An arginine on a helix of a bacterial Fic/DOC family protein faced a run of acidic side chains in the CDR2 loop of a 116-residue nanobody. That nanobody was the starting binder, and each new design was made by editing the best one so far, called the parent. All the structures and binding effects described here, however plausible, were computed rather than measured.

The target sequence: MNHFRAFDFILQNYAQSLNEKIIKHLHKILKTNTTDADLDWFNVGEYKALANTIGDKENSPPDKVTSDMEKLIDDYLMLSKYDFHTLLKFHVDFEAIHPFQDGNGRVGRLLLFKECLNHGIIPFIIDNDHKQFYSRGLREIYRESGYLTDTCLSAQDKYTAYCKHFVKDFR

The starting binder: EVQLVESGGGQVETGGSLRLSCQASGSNFEDYLMAWFRQRPGKEREFVATIDDDEGTITYGSSVKGRFTISRDNAKSTVYLQMNSLKPEDTAVYYCYARGGYSSSWGQGTQVTVSS

Modelled complex:
Amino acid sequence: MNHFRAFDFILQNYAQSLNEKIIKHLHKILKTNTTDADLDWFNVGEYKALANTIGDKENSPPDKVTSDMEKLIDDYLMLSKYDFHTLLKFHVDFEAIHPFQDGNGRVGRLLLFKECLNHGIIPFIIDNDHKQFYSRGLREIYRESGYLTDTCLSAQDKYTAYCKHFVKDFR
Amino acid sequence: EVQLVESGGGQVETGGSLRLSCQASGSNFEDYLMAWFRQRPGKEREFVATIDDDEGTITYGSSVKGRFTISRDNAKSTVYLQMNSLKPEDTAVYYCYARGGYSSSWGQGTQVTVSS
């Protein structure tokens, strides 16, 4: 339910430049009305209160999240060109910060989808068939960047075939 | 809709280790955030650790970080808590918790007792 509302927001706003408000708003949409009452430290629409990890790697500590996110967004907005690889690098760097207590993967993938639309790049969705390879790709990113890249390119090919069959223009 | 059964509790000496397991039954285990909570004598239930359903994002409570490790095995519908360097203040009933989009479930708990 909430991920459909998040996609609706993206389709209405994809041309708006990426900013912290959009990122926090997507998290709020995704997590509103979830059963979070038992998790007092969970911040809907706000950055994490407690440190978190993916696999063996610690992400940005909570007191560095705001500055790390500001730098990430500023560096991204100053790029002279946007292609599949620069968008994927943003995604990897966002995931390395891991700014929310949870829901980071879903927010990150929604942002990637939005930025694909904003920059005229065929977007993609990580479905169940790709999910295990995507997760491995993130864990292994600093050893082998090809795993994540290949998984995302495969998902893009699948989405391209879908769009050619049903939709000729979705901008 | 998911039912949770904890196991692996027991008595151990200070400095020892235990591994708790939580077996889930029901569909869609892979869609649940899994967590451990504990209730120490005379205290309210407190957060111990979570592992999410998407990327396996892990968070620990401050009193157990560095000593406890949460993990999950979706093929076995099981979540684990490896507890190392145990202290008497870790004595508690440990509860497994599962959170879905619109539902949550608690296990019945397993007793861990850490003796001096």
């Amino acid at each position: 339910m909430n991920h459909f509302r998040a996609f609706d927001f993206i389709l209405q706003n994809y041309a708006q430049s990426l900013n912290e408000k959009i990122i926090k708003h997507l998290h709020k949409i995704l997590k509103t009305n979830t059963t979070d009452a038992d998790l007092d430290w969970f911040n809907v629409g706000e950055y994490k209160a407690l440190a978190n990890t993916i696999g063996d790697k610690e992400n940005s500590p909570p007191d560095k999240v705001t500055s790390d996110m500001e730098k990430l967004i500023d560096d991204y907005l100053m790029l002279s060109k946007y292609d599949f690889h620069t968008l994927l690098k943003f995604h990897v760097d966002f995931e390395a910060i891991h700014p929310f207590q949870d829901g980071n993967g879903r927010v990150g993938r929604l942002l990637l989808f939005k930025e694909c639309l904003n920059h005229g790049i065929i977007p993609f969705i990580i479905d169940n068939d790709h999910k295990q390879f995507y997760s491995r790709g993130l864990r292994e990113i600093y050893r082998e960047s090809g795993y994540l890249t290949d998984t995302c390119l495969s998902a893009q090919d699948k989405y391209t075939a879908y769009c050619k069959h049903f939709v000729k223009d979705f901008r | 809709e998911v039912q949770l059964v904890e196991s692996g509790g027991g008595q151990v000496e200070t400095g020892g280790s235990l591994r708790l397991s939580c077996q889930a039954s029901g569909s869609n285990f892979e869609d649940y955030l899994m967590a451990w909570f504990r209730q120490r004598p005379g205290k309210e239930r407190e957060f111990v650790a979570t592992i999410d359903d998407d990327e396996g994002t892990i968070t620990y409570g401050s009193s157990v970080k560095g000593r406890f490790t949460i993990s999950r095995d979706n093929a076995k519908s099981t979540v684990y808590l490896q507890m190392n360097s145990l202290k008497p203040e870790d004595t508690a009933v440990y509860y497994c918790y599962a959170r879905g989009g619109y539902s949550s479930s608690w296990g019945q708990g397993t007793q861990v007792t850490v003796s001096s």

The arginine was target R106, which formed a basic patch with R109 and K131 opposite binder D53, D54 and E55. Further along CDR2, binder residues 57 to 59 lay against target loops, while R99 in CDR3 paired with the target's D36 and D102.

The first design carried I58E, at a CDR2 position whose backbone hydrogen-bonded to the backbone of target T53. Against the target, the I58E form was predicted to perform on a par with the parent, which stayed in place. Glutamate kept the same bond. A contact made through the main chain probably cared little whether the side chain was greasy or charged.

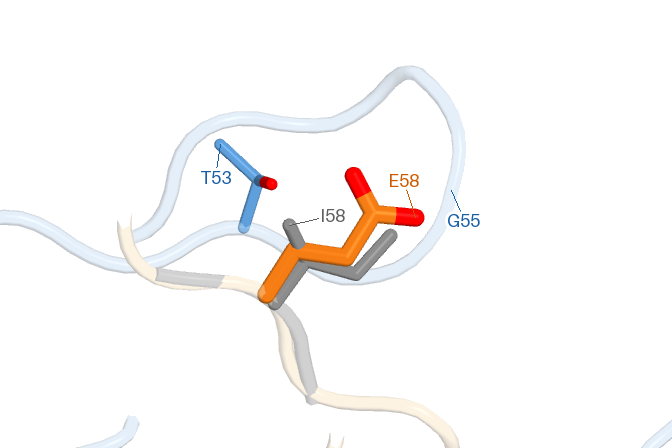
Binder edit I58E near target T53 and G55, with the old side chain in gray, the new one in orange and target residues in blue. Only one of the repeated predictions is pictured each time, with dashes for its possible hydrogen bonds; the text counts only contacts that most of the models share.

Next came L33N/S104T. In the binder, L33 of CDR1 only grazed target D102, and S104 of CDR3 only grazed target T35. The pair was expected to improve binding, and this design became the parent. Binder T104 now packed against target T35, and binder N33 sat lightly against target D36 and D102. Binder D52 also settled against D102 despite their like charges, while some contacts disappeared, including that of framework F37 with target L39. Threonine's extra methyl group may have helped, as may a polar amide beside acidic residues, but neither edit was tried alone.

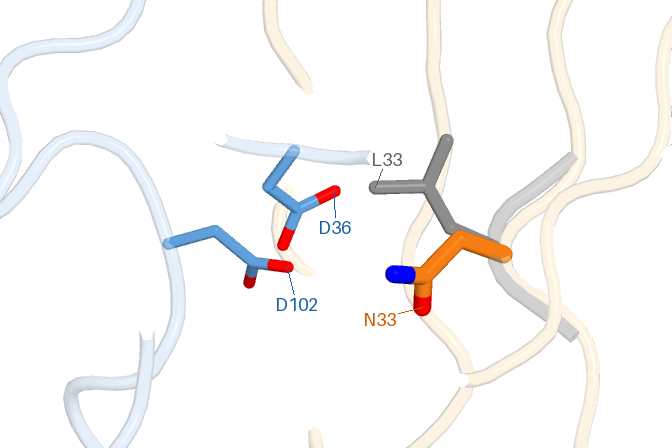
Binder edit L33N with target D36 and D102.

R99K/G100L changed neighbors in CDR3. R99 had rested on target T35 and L39 and formed a salt bridge with D36, while the backbone of binder G100 hydrogen-bonded to T35. Edited this way, the binder was predicted to hold the target less strongly. Lysine kept the salt bridge but came close to the positive charge of target K31, and leucine found no lasting contact. Either that repulsion or the missing backbone bond could have been responsible.

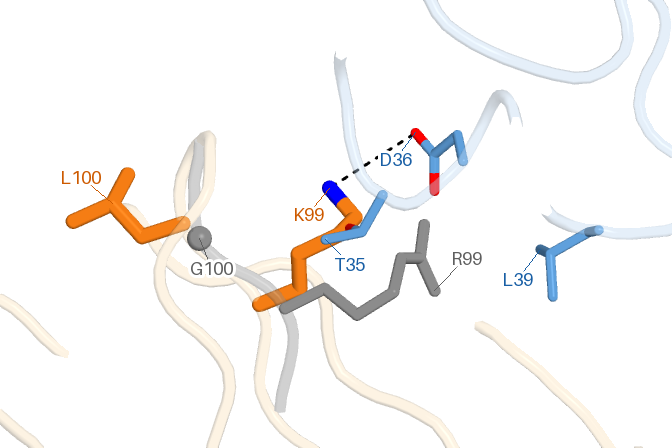
Binder edits R99K/G100L with target T35, D36 and L39.

D53V replaced the binder aspartate that formed a salt bridge with target R106. When it was introduced into the parent, modelled binding was greatly weakened. The binder could no longer be placed on the target with confidence, so there were no new contacts to interpret. Valine cannot pair with arginine's charge, which made the missing salt bridge a plausible cause.

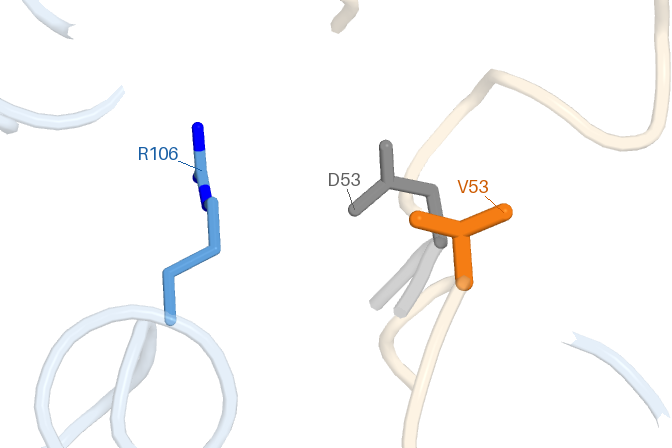
Binder edit D53V with target R106.

G56Q/S103G altered lightly engaged positions: binder G56 skimmed target T53, I54 and G55, and binder S103 brushed target T35. The predicted outcome was a large loss of affinity. Glutamine still only skimmed the target, and the new glycine made no stable contact. Elsewhere, binder D52 left target D102, and binder D54 stopped packing against R106. The faint contacts at the edited sites did not explain so large an effect, though removing or adding a glycine can change a loop's preferred shape.

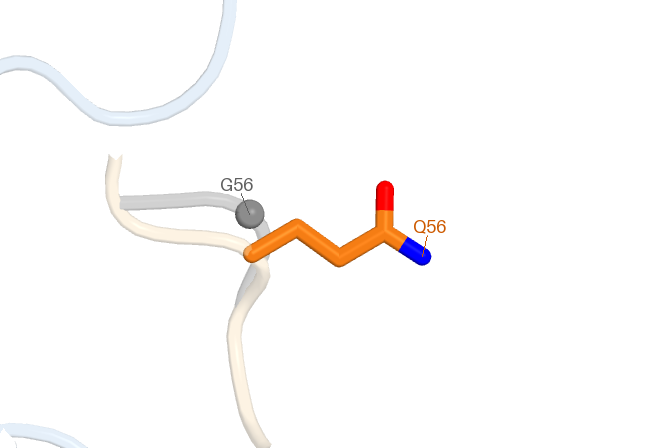
Binder edit G56Q, with no target residue near enough to be drawn.

D53Y/R99M put neutral side chains where binder D53 had paired with target R106 and binder R99 with target D36. Computed binding by this variant trailed that of the parent. Tyrosine lay against R106 and hydrogen-bonded to it, and methionine packed against target D36 and L39. These contacts apparently did not repay the lost salt bridges, although the cost could not be divided between the edits.

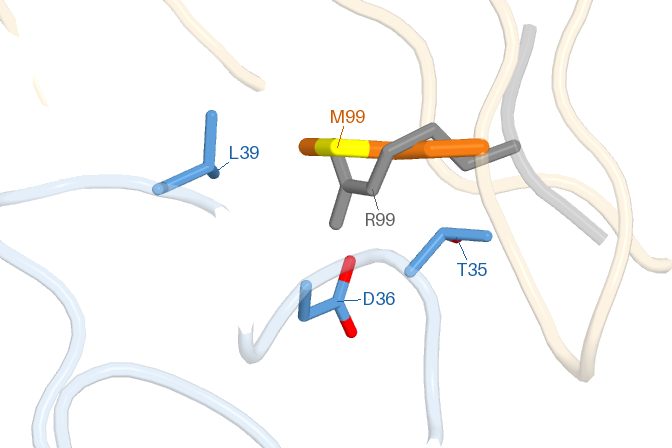
Binder edit R99M with target T35, D36 and L39.

D53F changed only the aspartate paired with target R106, this time to a plain aromatic ring. In the prediction, the D53F form performed worse than the parent. Phenylalanine packed against the arginine, while neighboring binder D54 ceased to. A ring can lie favorably against arginine's flat, charged end, which might explain why it cost less than valine while still falling short of aspartate.

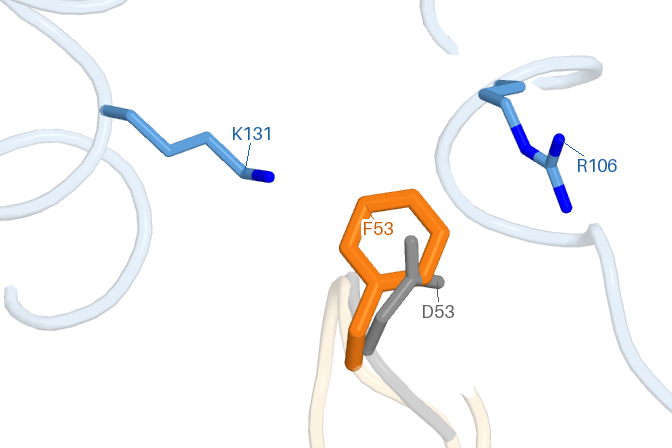
Binder edit D53F with target R106 and K131.

T57N/S103T followed. Binder T57 had nestled against target N52 and H98, hydrogen-bonding to the histidine, and binder S103 had only a glancing contact with target T35. The edits were expected to weaken binding sharply. Asparagine still touched H98 but lost the hydrogen bond and the packing with N52, while binder T103 remained marginal. That pointed to the fit of the small, branched threonine at position 57, though the paired edit left room for doubt.

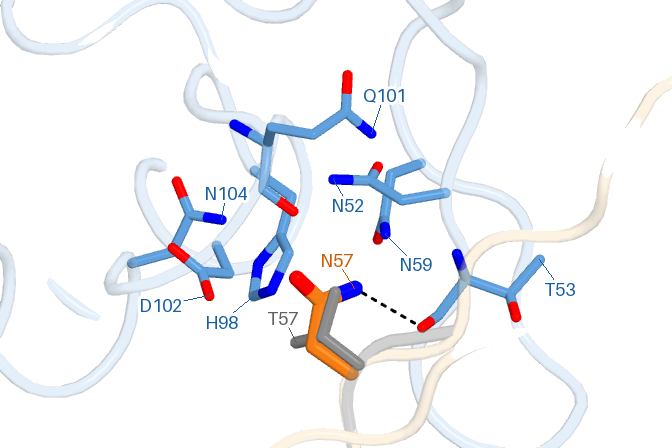
Binder edit T57N among target residues including N52, H98 and Q101.

R99K was then tried alone, replacing the arginine that lay across target T35 and L39 and bridged to D36. With this edit, the binder was predicted to bind less strongly. Lysine packed against target T34 instead, with no salt bridge, and binder G100 and T104 lost their hold on T35. Positive charge alone seemed insufficient. Arginine's longer reach and broader tip probably helped seat the surrounding loop.

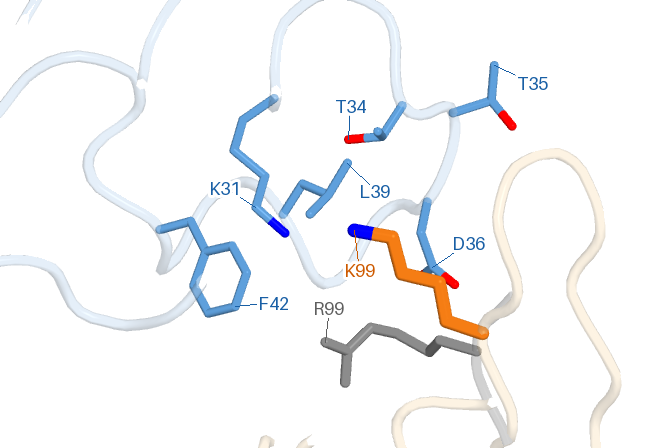
Binder edit R99K among target residues including T34, T35, D36 and L39.

G101T added a side chain to a CDR3 glycine that had hardly reached target T34 and T35. Once it was in the parent, predicted binding improved, and the edit was carried forward. Threonine packed against T34, and its backbone hydrogen-bonded to the backbone of T35. It probably supplied extra contact surface while steadying a flexible loop in a shape suited to that bond.

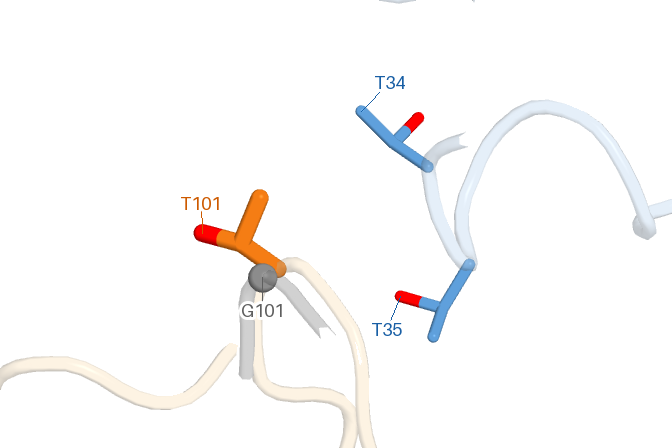
Binder edit G101T with target T34 and T35.

E55Q neutralized a binder glutamate with mixed surroundings. It had formed a salt bridge with target R109 and had packed against and hydrogen-bonded to the backbone of target G105, but it also sat near the target's acidic E95. The computed result was a loss of affinity. Glutamine kept the G105 contacts and hydrogen-bonded to E95, yet gave up the salt bridge. The attraction to R109 was apparently worth more than relief from the repulsion.

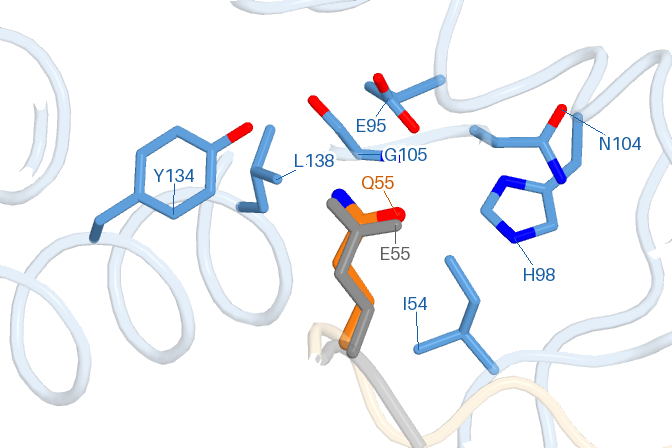
Binder edit E55Q among target residues including E95, G105 and Y134.

Y97S/G100N returned to CDR3, where Y97 had no consistent contact with the target and G100 bonded through its backbone to target T35. Predicted binding by this variant surpassed that of the parent, so it became the new parent. Serine likewise made no consistent contact, and asparagine kept the backbone bond. Some contacts even faded, including the packing of binder R99 on target L39 and of binder T104 on T35. The contacts did not explain the gain, and neither edit could be credited alone.

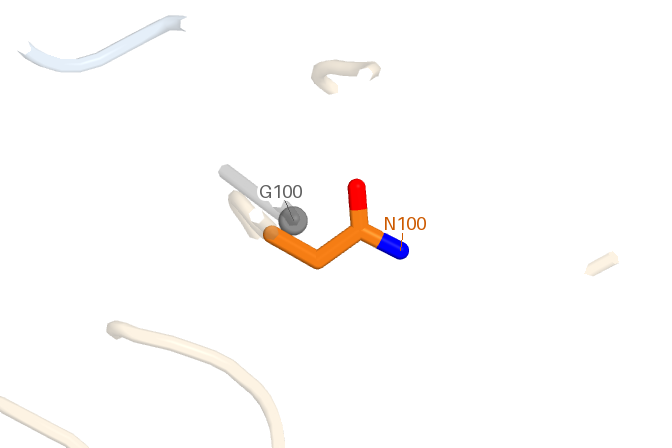
Binder edit G100N, with no target residue close enough to appear.

T59M/N100Q lengthened two binder side chains. T59 had leaned on target L50 and hydrogen-bonded to target Q101, while N100 held the backbone bond to target T35. Against the target, this form was predicted to perform far worse than the parent. Glutamine preserved the backbone bond, but methionine left L50 and packed against target W41 and Q101 without a hydrogen bond. Binder E55 also lost its links to target R109 and Y134. The bulkier methionine may have displaced CDR2, although a contribution from N100Q could not be excluded.

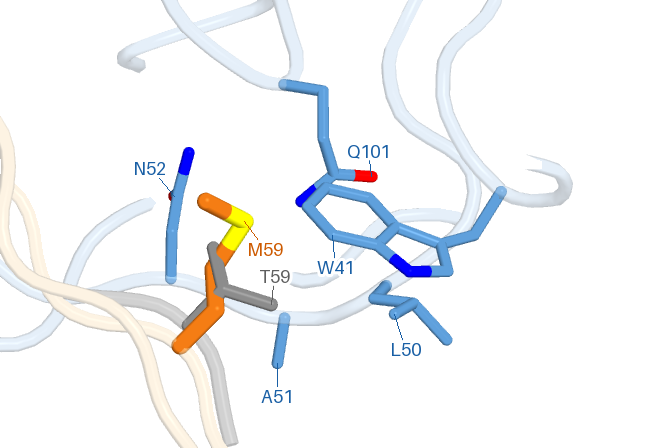
Binder edit T59M among target residues including W41, L50 and Q101.

D53Y/T101G replaced both the binder aspartate paired with target R106 and the threonine that engaged target T34 and T35. The combination was expected to weaken binding greatly. Tyrosine scarcely met R106, and glycine kept the backbone bond to T35 but not the packing against T34. Binder E55 lost its salt bridge to R109, and binder N100 its bond to T35. Loosening CDR2 and CDR3 together probably accounted for the size of the drop.

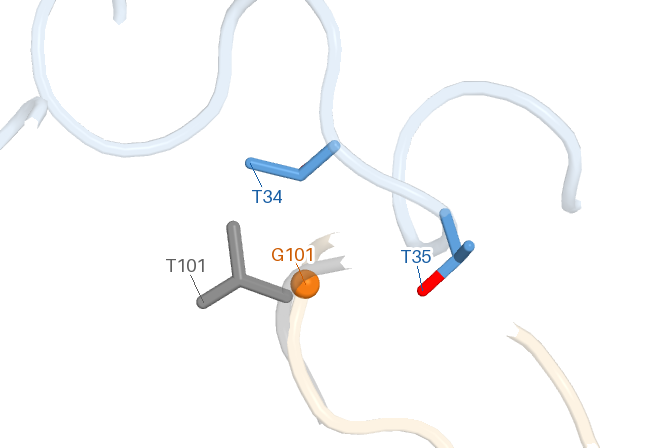
Binder edit T101G with target T34 and T35.

In R99Y/T104V, the outgoing arginine had packed against target T35 and paired with D36, while the outgoing threonine only brushed T35. So edited, the binder was predicted to bind much less strongly. Tyrosine made only faint contact with target T35, D36 and L39, and valine had no steady partner. Losing the arginine was the likelier cause, given the result for R99K, but the valine could have added to it.

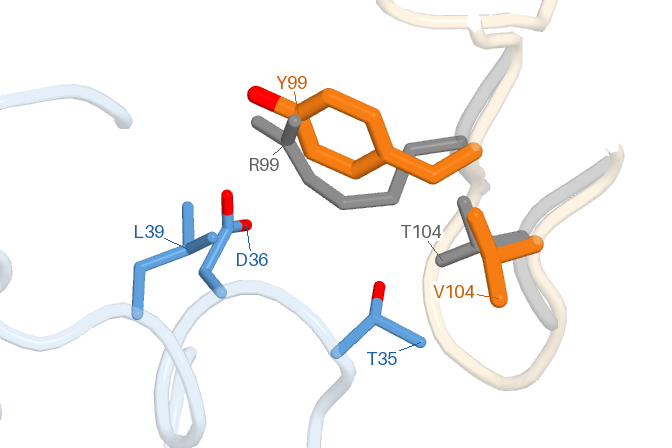
Binder edits R99Y/T104V with target T35, D36 and L39.

D53Y/I58L stayed within CDR2, changing the aspartate bridged to target R106 and the isoleucine whose backbone bonded to target T53. When these edits entered the parent, modelled binding was weakened. Leucine retained the backbone bond, but tyrosine barely reached R106, and binder E55 lost its links to target R109 and Y134. Since position 58 had earlier tolerated glutamate, the tyrosine was the more probable cause.

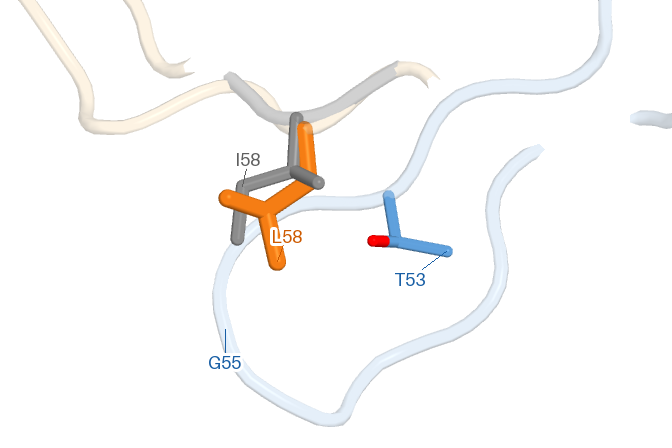
Binder edit I58L with target T53 and G55.

The best design overall was the one carrying L33N/Y97S/G100N/G101T/S104T. It was predicted to bind far better than the starting nanobody, and its interface was modelled with confidence.

Its sequence: EVQLVESGGGQVETGGSLRLSCQASGSNFEDYNMAWFRQRPGKEREFVATIDDDEGTITYGSSVKGRFTISRDNAKSTVYLQMNSLKPEDTAVYYCSARNTYSTSWGQGTQVTVSS

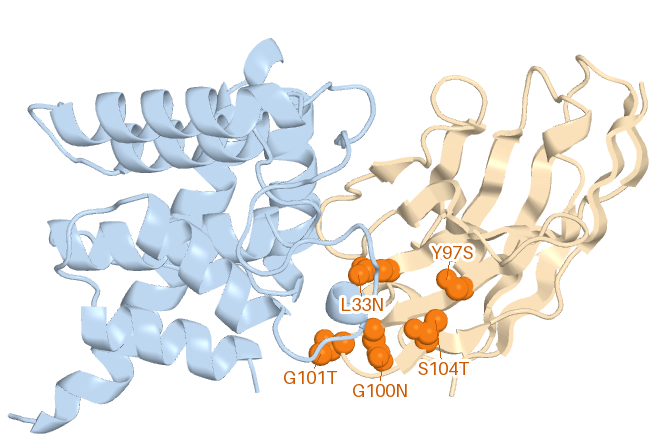
The whole final complex, with the target in pale blue, the binder in pale orange and the side chains that differ from the start as orange spheres.

Against this target, the predictions favored an acidic CDR2, with binder D53 on target R106, D54 on R109 and K131, and E55 on R109. Beside it, they favored small side chains able both to pack and to hydrogen-bond: binder T57 against target N52 and H98, and binder T59 against target L50 and Q101, though each was changed only alongside another edit. Binder position 58 worked through its backbone and appeared more permissive.

In CDR3, the predictions favored arginine at 99 to pair with target D36, threonine at 101 to pack against target T34, and a backbone able to bond with target T35. Binder N33, S97, N100 and T104 belonged to favorable pairs, with their separate worth unknown. The changes to avoid were those that accompanied weaker predicted binding: neutralizing binder D53 or E55, replacing R99 even with lysine and, less certainly, putting larger side chains at 56, 57 or 59.